# Antibody mutations against ribonuclease P protein component

The target is ribonuclease P protein component: MKNKKIIKKNFEFQEIISKQEFHRNSAFVIYYSKNDKGYFRYGISVGKKLGNAVTRNKIKRQIRMMIQDQIKILPEFSYDIVIIARNRMMQNSFDQNQKELNKLVVRFLK

The starting Fv, with heavy (HC) and light (LC) chains each numbered sequentially: VH: QVQLVQSGAEVKKPGASVKVSCKAFGYTFIDYVLHWVRQAPGQGLEWVGWIVPYSGRTNYAQKFQGRVTMTRDTSISTAYMELSRLRSDDTAVYYCARLATLHTPDSIWGQGTMVTVSS VL: DIQMTQSPSSVSASVGDRVTIACRASESIDLFLNWYQQRPGKAPQLLIYAATALYSGVPSRFSGSGSGTDFTLTINSLQPEDFATYYCQQFYTKNHTFGGGTKLEIK

Co-folded model of the target and the binder:
């Protein structure tokens, strides 16, 4: 019923982040951990420094749109990821940010 | 109000063990990694390790590997640090803390627990 | 483990002065660095996270800069309440090591 591919619980974020395995660029940090579920899961973190609640929710919606396009090419990989927005992404267009996110996500195609 | 409240001061002899508690108030205990940091008198901060309260998974500084055990009881929102085979140079204030990360850019520290190891 | 080296170990300055404190990592840690202030007899408090982000409620006279291996905490127009010891701390690896501290004494 609910989208099983979305991570929402903060304790799940902490389990993934504490392993300290990540890829990053100027726009995003992606923490990751292998799972045994047979599909890709993702969570989105937008810090208070990036704006008020309205702004942060807008950023989360934008990132969800970006990752949905990427999920089409990752159906077989069993990873949990946490996508953390960096301040630089606020200065980029949606298309620029989607390219930056794609650069990190393709590392899981190996 | 968000806070971490630690157990009281301890005086121990060399070779003994000490167990310090840290109770969380005002936030969801399982949602944040909890760190232990110590400070010897007149010295700097020294990271001891962390625990993920949800799973109980731990990571310790190499210096303490084999002598420290971090546990928690999620039913009472309490973390514990036990340090064994105490030496005089383990004399320090021991803090529990949430340390800032990109996901959780806050920091909350307990009041500290003085552990004195003397013969 | 990543070693964090702070300099100077202590500094004396007057109210109104500009003070800089350096922190060097033994290997690149990107922006994964925090700054803490510890007043005598108190637990540390967060000043700056991720090298440059000012923590909520911290006065704007505090600022952080740097990335990679070299980081600086700057206090503009030093105030009496800034008498404290300052620590950098990395969170790039699983081990969250601290620098040795810089004690700031007010003349």

All structures and binding outcomes here are computed predictions, not laboratory measurements.

1. The first mutant has serine in place of LC Ala53, which rests against target Lys49. The predicted effect is neutral, and the parent sequence stays. Serine finds no steady partner, so its hydroxyl seems to add little here.

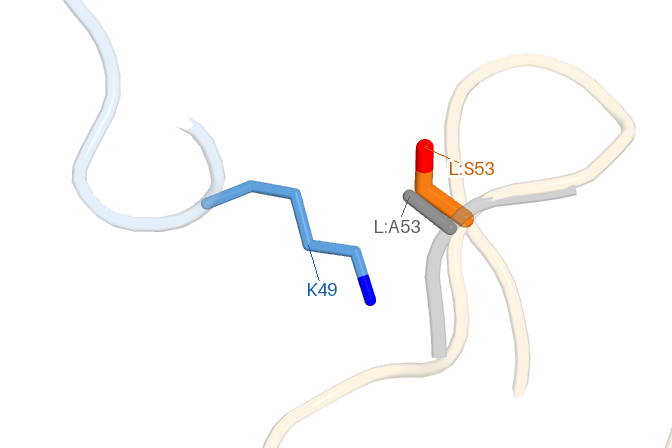
Serine (orange) in place of LC Ala53 (gray), with target Lys49 (blue). Dashes in these pictures mark polar contacts in a single prediction; the text counts only contacts that most of the models share.

2. Tryptophan replaces HC Ile30, which touches target Phe11, and tyrosine replaces LC Phe91, whose backbone hydrogen-bonds to target Gln20. The pair comes out level in the prediction and is set aside. Both contacts persist, suggesting room for the extra bulk but little use for it.

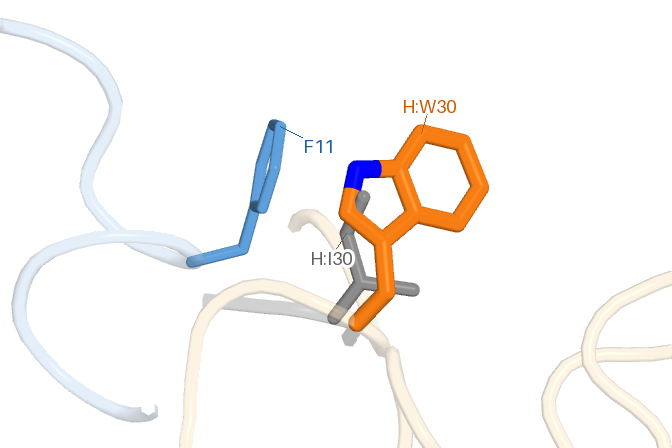
Tryptophan in place of HC Ile30, with target Phe11.

3. Isoleucine takes the place of HC Tyr54, which lies against target Phe11. This mutant underperforms badly in silico and is dropped. It has no reliable pose, but plausibly a branched aliphatic side chain cannot reproduce the fit between aromatic rings.

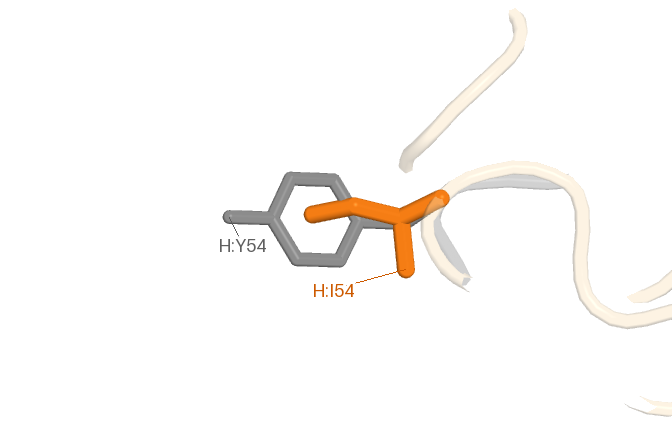
Isoleucine in place of HC Tyr54, with the parent overlaid on the mutant's pose.

4. Phenylalanine replaces HC His103, which hydrogen-bonds to target Asn10 and Ser45 and nestles against Phe13, Ile17 and Ser45. The modelled interaction gets much weaker, so histidine stays. The antibody's placement becomes uncertain, probably because this partly polar site needs hydrogen bonds that phenylalanine cannot supply.

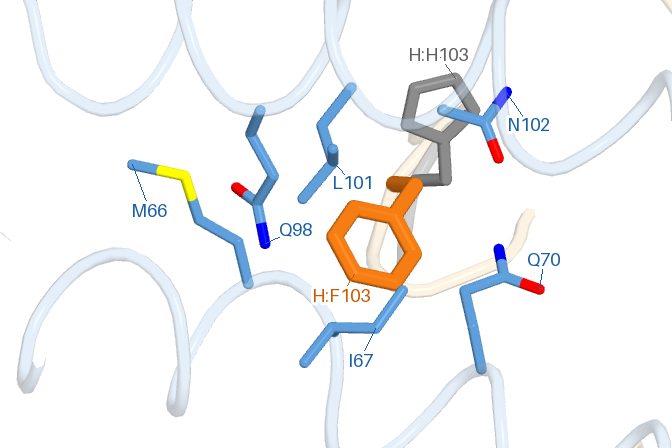
Phenylalanine in place of HC His103, parent overlaid on the mutant's pose, with target Met66, Ile67, Gln70 and Leu101.

5. Histidine goes in place of HC Val33, which touches target Gln14. The prediction hardly moves, and valine remains. Histidine hydrogen-bonds to target Gln14 and reaches Ser18, but lost LC contacts with target Lys19 and Gln20 may offset these gains.

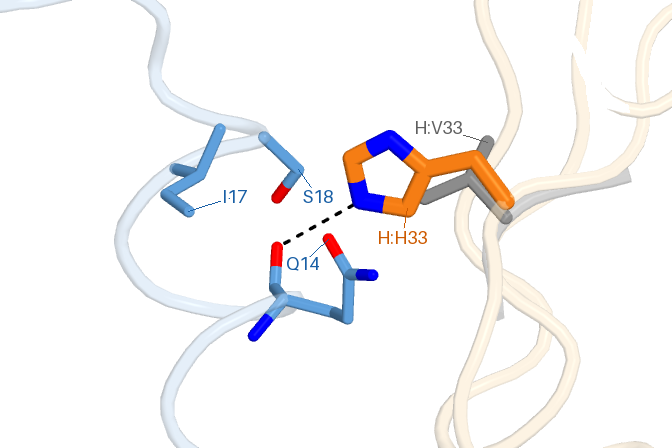
Histidine in place of HC Val33, with target Gln14, Ile17 and Ser18.

6. Tyrosine replaces HC His103, the hydrogen-bond partner of target Asn10 and Ser45. The predicted effect is strongly negative, and the mutation is discarded. No dependable pose emerges. Since a hydroxyl does not rescue the larger ring, histidine's size and the placement of its nitrogens probably both matter.

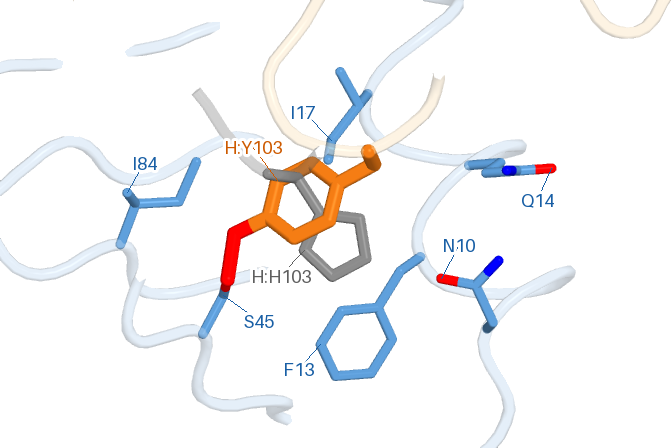
Tyrosine in place of HC His103, with target Asn10, Phe13, Ile17 and Ser45.

7. Serine stands in for LC Thr93, whose backbone hydrogen-bonds to target Gln20. The mutant ties in silico and is not kept. That bond survives, as suits a contact needing no particular side chain, though LC Asp30 loses its salt bridge to target Arg24.

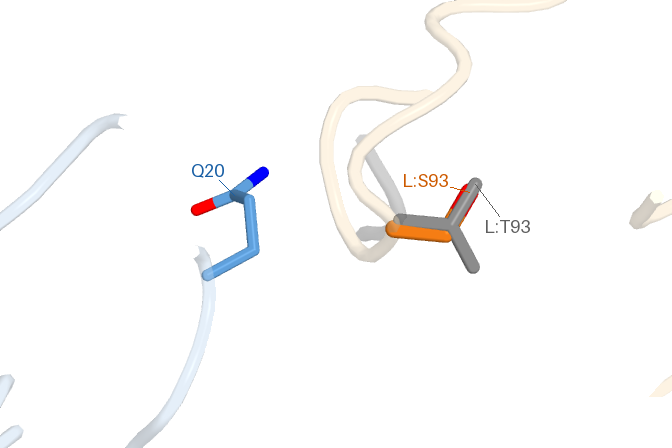
Serine in place of LC Thr93, with target Gln20.

8. Leucine replaces HC Asp31, which hydrogen-bonds to the backbone of target Phe11 and, through its own backbone, to target Asn10 and Gln14. It comes out far behind in the prediction and is dropped. The pose is unreliable. Losing aspartate's hydrogen-bond acceptor may be more than this particular parent sequence can absorb.

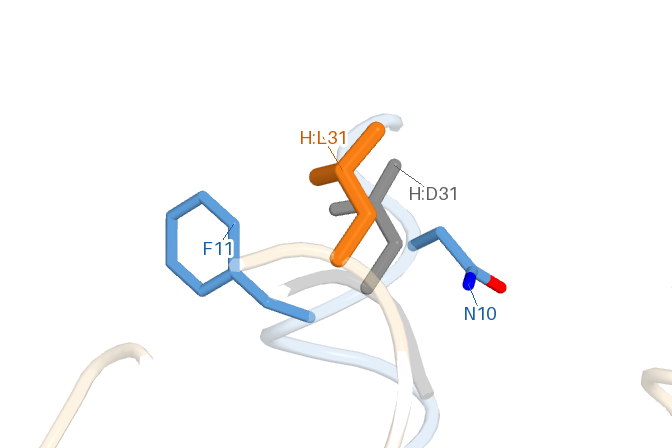
Leucine in place of HC Asp31, with target Asn10 and Phe11.

9. Tyrosine takes the place of HC Arg57, which forms a salt bridge with target Glu15 and also contacts Ser18 and Lys19. The modelled interaction is about as strong, and arginine stays. Tyrosine makes no lasting contact, so the salt bridge appears dispensable, or new contacts elsewhere compensate.

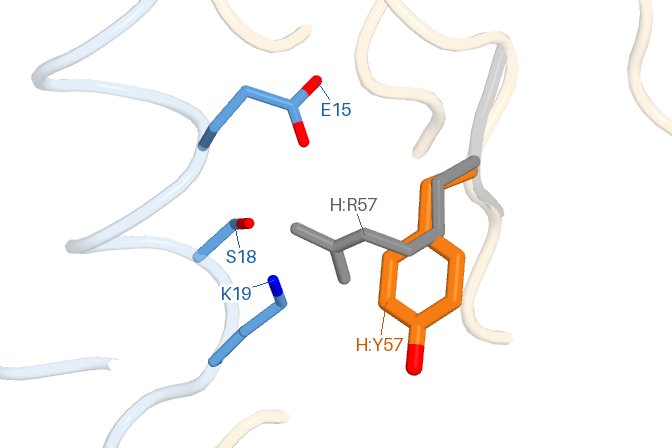
Tyrosine in place of HC Arg57, with target Glu15, Ser18 and Lys19.

10. Tyrosine replaces LC Ala53, which sits against target Lys49. The mutant comes out slightly ahead in the prediction and becomes the parent sequence. Tyrosine keeps that contact, perhaps covering more of the lysine's hydrocarbon stem. LC Tyr92 also engages target Arg24, though it does so in neutral mutants too.

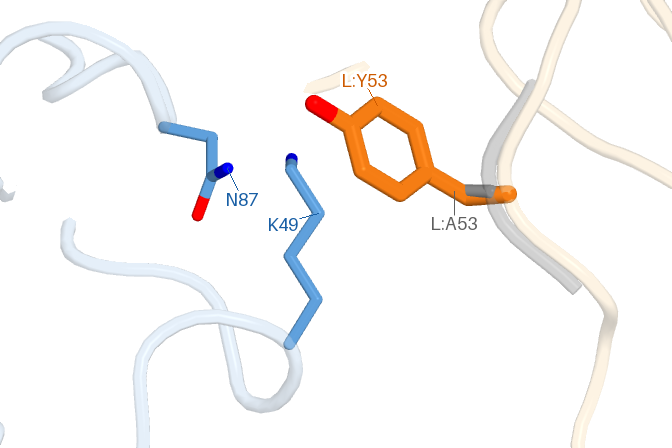
Tyrosine in place of LC Ala53, with target Lys49 and Asn87.

11. Histidine goes in place of LC Lys94, which lies along target Lys19 and Gln20. The modelled interaction gets far weaker, so lysine stays. Histidine adds hydrogen bonds to the target backbone at Ser18 and Lys19, but some HC contacts with target Phe11, Glu15 and Lys19 disappear. Accommodating the rigid ring may disturb the HC's fit.

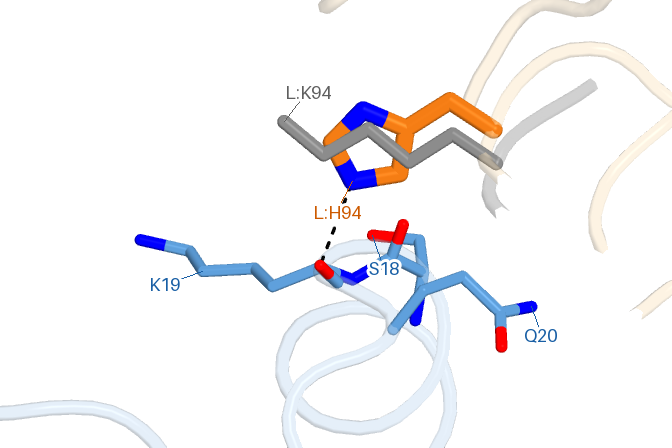
Histidine in place of LC Lys94, with target Ser18, Lys19 and Gln20.

12. In the current parent sequence, serine replaces LC Thr93, a backbone partner of target Gln20. The predicted effect is negligible, and threonine is retained. The backbone bond holds again, suggesting that threonine's methyl group matters little.

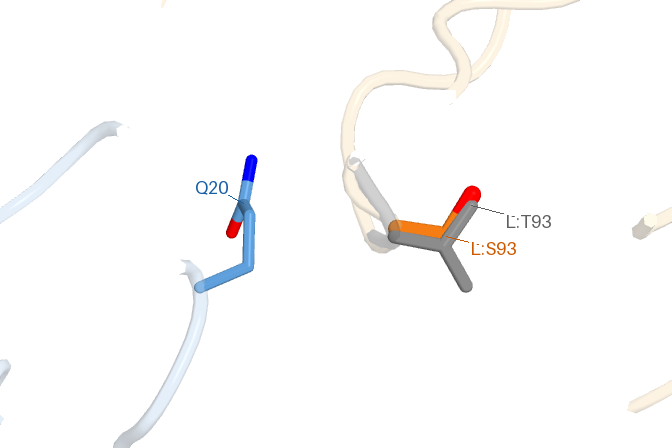
Serine in place of LC Thr93, with target Gln20.

13. Aspartate replaces HC Thr101, which has no steady target contact, and serine replaces LC Tyr53, which leans on target Lys49. The mutant outperforms in silico, and both mutations are carried forward. Aspartate grazes target Gln14 and Ile17, serine hydrogen-bonds to target Lys49, and HC Thr104 gains a hydrogen bond to target Gln14. Aspartate may help position its loop, but neither mutation is tested alone in this parent.

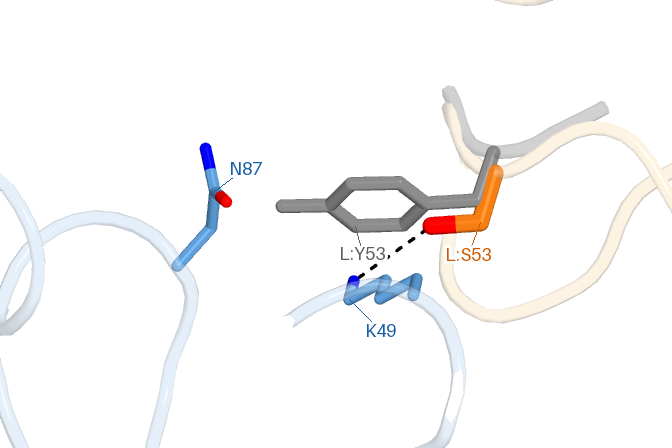
Serine in place of LC Tyr53, with target Lys49 and Asn87.

14. Serine takes the place of HC Arg57, the salt-bridge partner of target Glu15. The prediction is essentially unchanged, and the parent sequence stands. Serine only brushes Glu15, while HC Val52 and Ser55 lose contacts with it, suggesting that this glutamate contributes little.

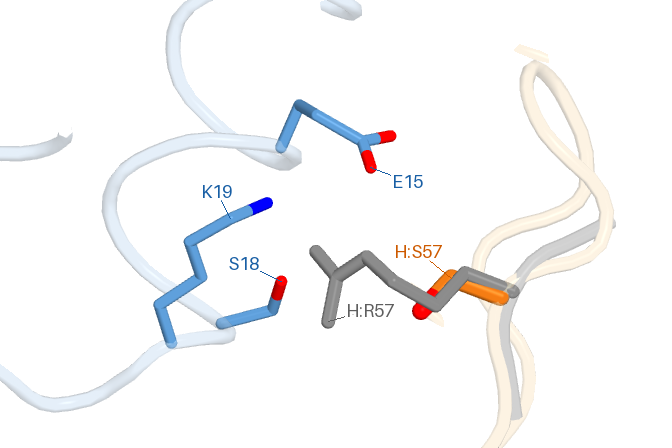
Serine in place of HC Arg57, with target Glu15, Ser18 and Lys19.

15. Leucine replaces HC Asp31, which hydrogen-bonds to target Asn10 and Phe11, and glutamine replaces HC Trp50, which covers target Ser18. The pair draws level in silico and is not adopted. Leucine keeps the backbone bond to Asn10 and rests on Phe11, while glutamine scarcely reaches Ser18. The contrast with mutant 8 could reflect either the glutamine or the mutations adopted since.

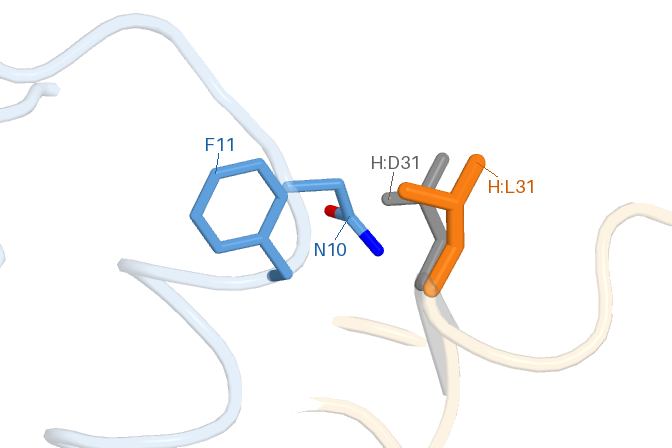
Leucine in place of HC Asp31, with target Asn10 and Phe11.

16. Serine goes in place of LC Leu31, which only skims target Arg86. The modelled interaction gets stronger, making this the parent sequence. Serine touches Arg86 just as lightly, so the contacts do not explain the gain.

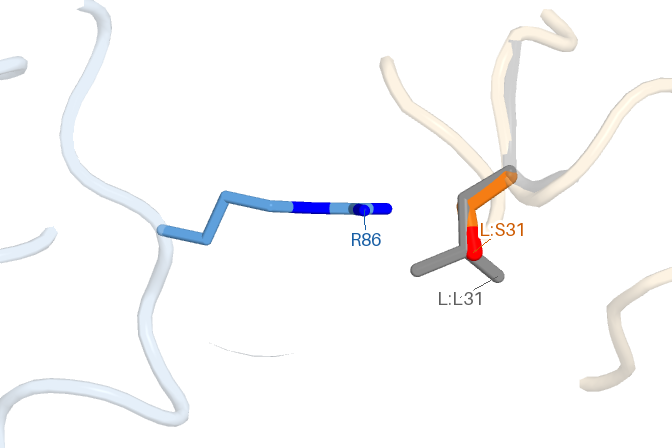
Serine in place of LC Leu31, with target Arg86.

17. Tryptophan replaces HC Asp31, the partner of target Asn10 and Phe11, and threonine replaces HC Tyr32, which grazes target Asn10 and Gln14. The predicted effect is sharply negative, and neither is kept. Tryptophan lies against target Phe11 and Gln14, threonine has no stable contact, and the antibody shifts, moving HC Val33, Trp50 and Val52 onto different target residues. Tryptophan's bulk, the missing tyrosine ring or both could be responsible.

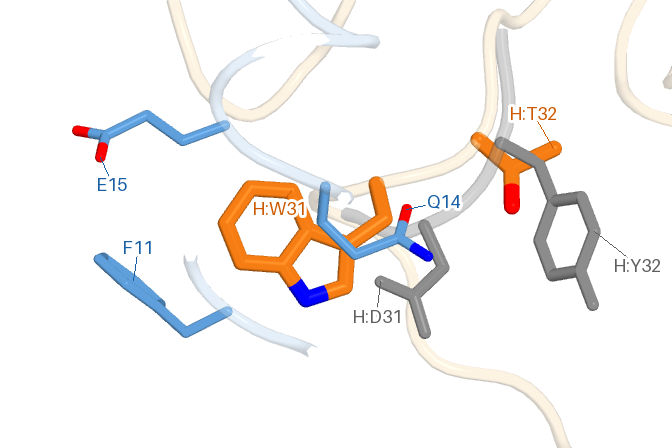
Tryptophan and threonine in place of HC Asp31 and Tyr32, parent overlaid on the mutant's pose, with target Phe11, Gln14 and Glu15.

The best design has aspartate in place of HC Thr101 and serines in place of LC Leu31 and Ala53. It comes out far ahead of the start in the prediction, with a confidently modelled interface.

Its sequence: VH: QVQLVQSGAEVKKPGASVKVSCKAFGYTFIDYVLHWVRQAPGQGLEWVGWIVPYSGRTNYAQKFQGRVTMTRDTSISTAYMELSRLRSDDTAVYYCARLADLHTPDSIWGQGTMVTVSS VL: DIQMTQSPSSVSASVGDRVTIACRASESIDSFLNWYQQRPGKAPQLLIYAATSLYSGVPSRFSGSGSGTDFTLTINSLQPEDFATYYCQQFYTKNHTFGGGTKLEIK

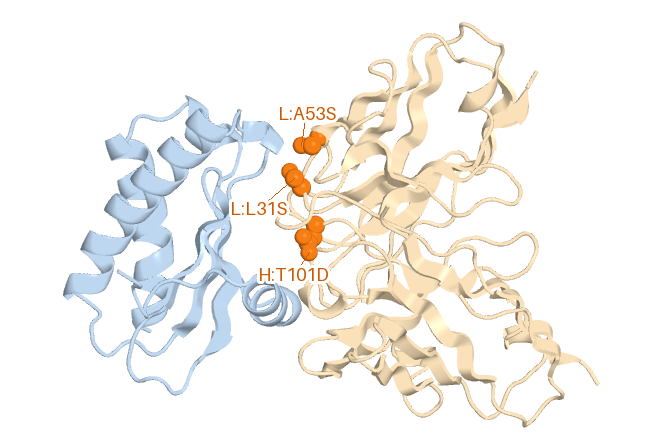
The final complex, with the target pale blue, the antibody pale orange and side chains that differ from the start as orange spheres.

Against this target, the predictions favor histidine at HC 103, hydrogen-bonding to target Asn10 and Ser45, an aromatic tyrosine at HC 54 against target Phe11, and a flexible lysine at LC 94 along target Lys19 and Gln20. Aspartate is the safest choice at HC 31, where tolerance of leucine depends on context. Hydrophobic HC Leu102 and LC Phe32 together cover target Phe22, Val29 and Ile84, and acidic LC Asp30 pairs with target Arg24 and Arg86, although no mutant tests these positions.

Where contact is light, the predictions favor small polar residues: LC Ser31, and HC Asp101 together with LC Ser53. HC 30, 33 and 57 and LC 91 and 93 tolerate the substitutions tried. The changes to avoid, by these predictions, are larger rings at HC 103, isoleucine at HC 54, histidine at LC 94, and tryptophan at HC 31 combined with threonine at HC 32.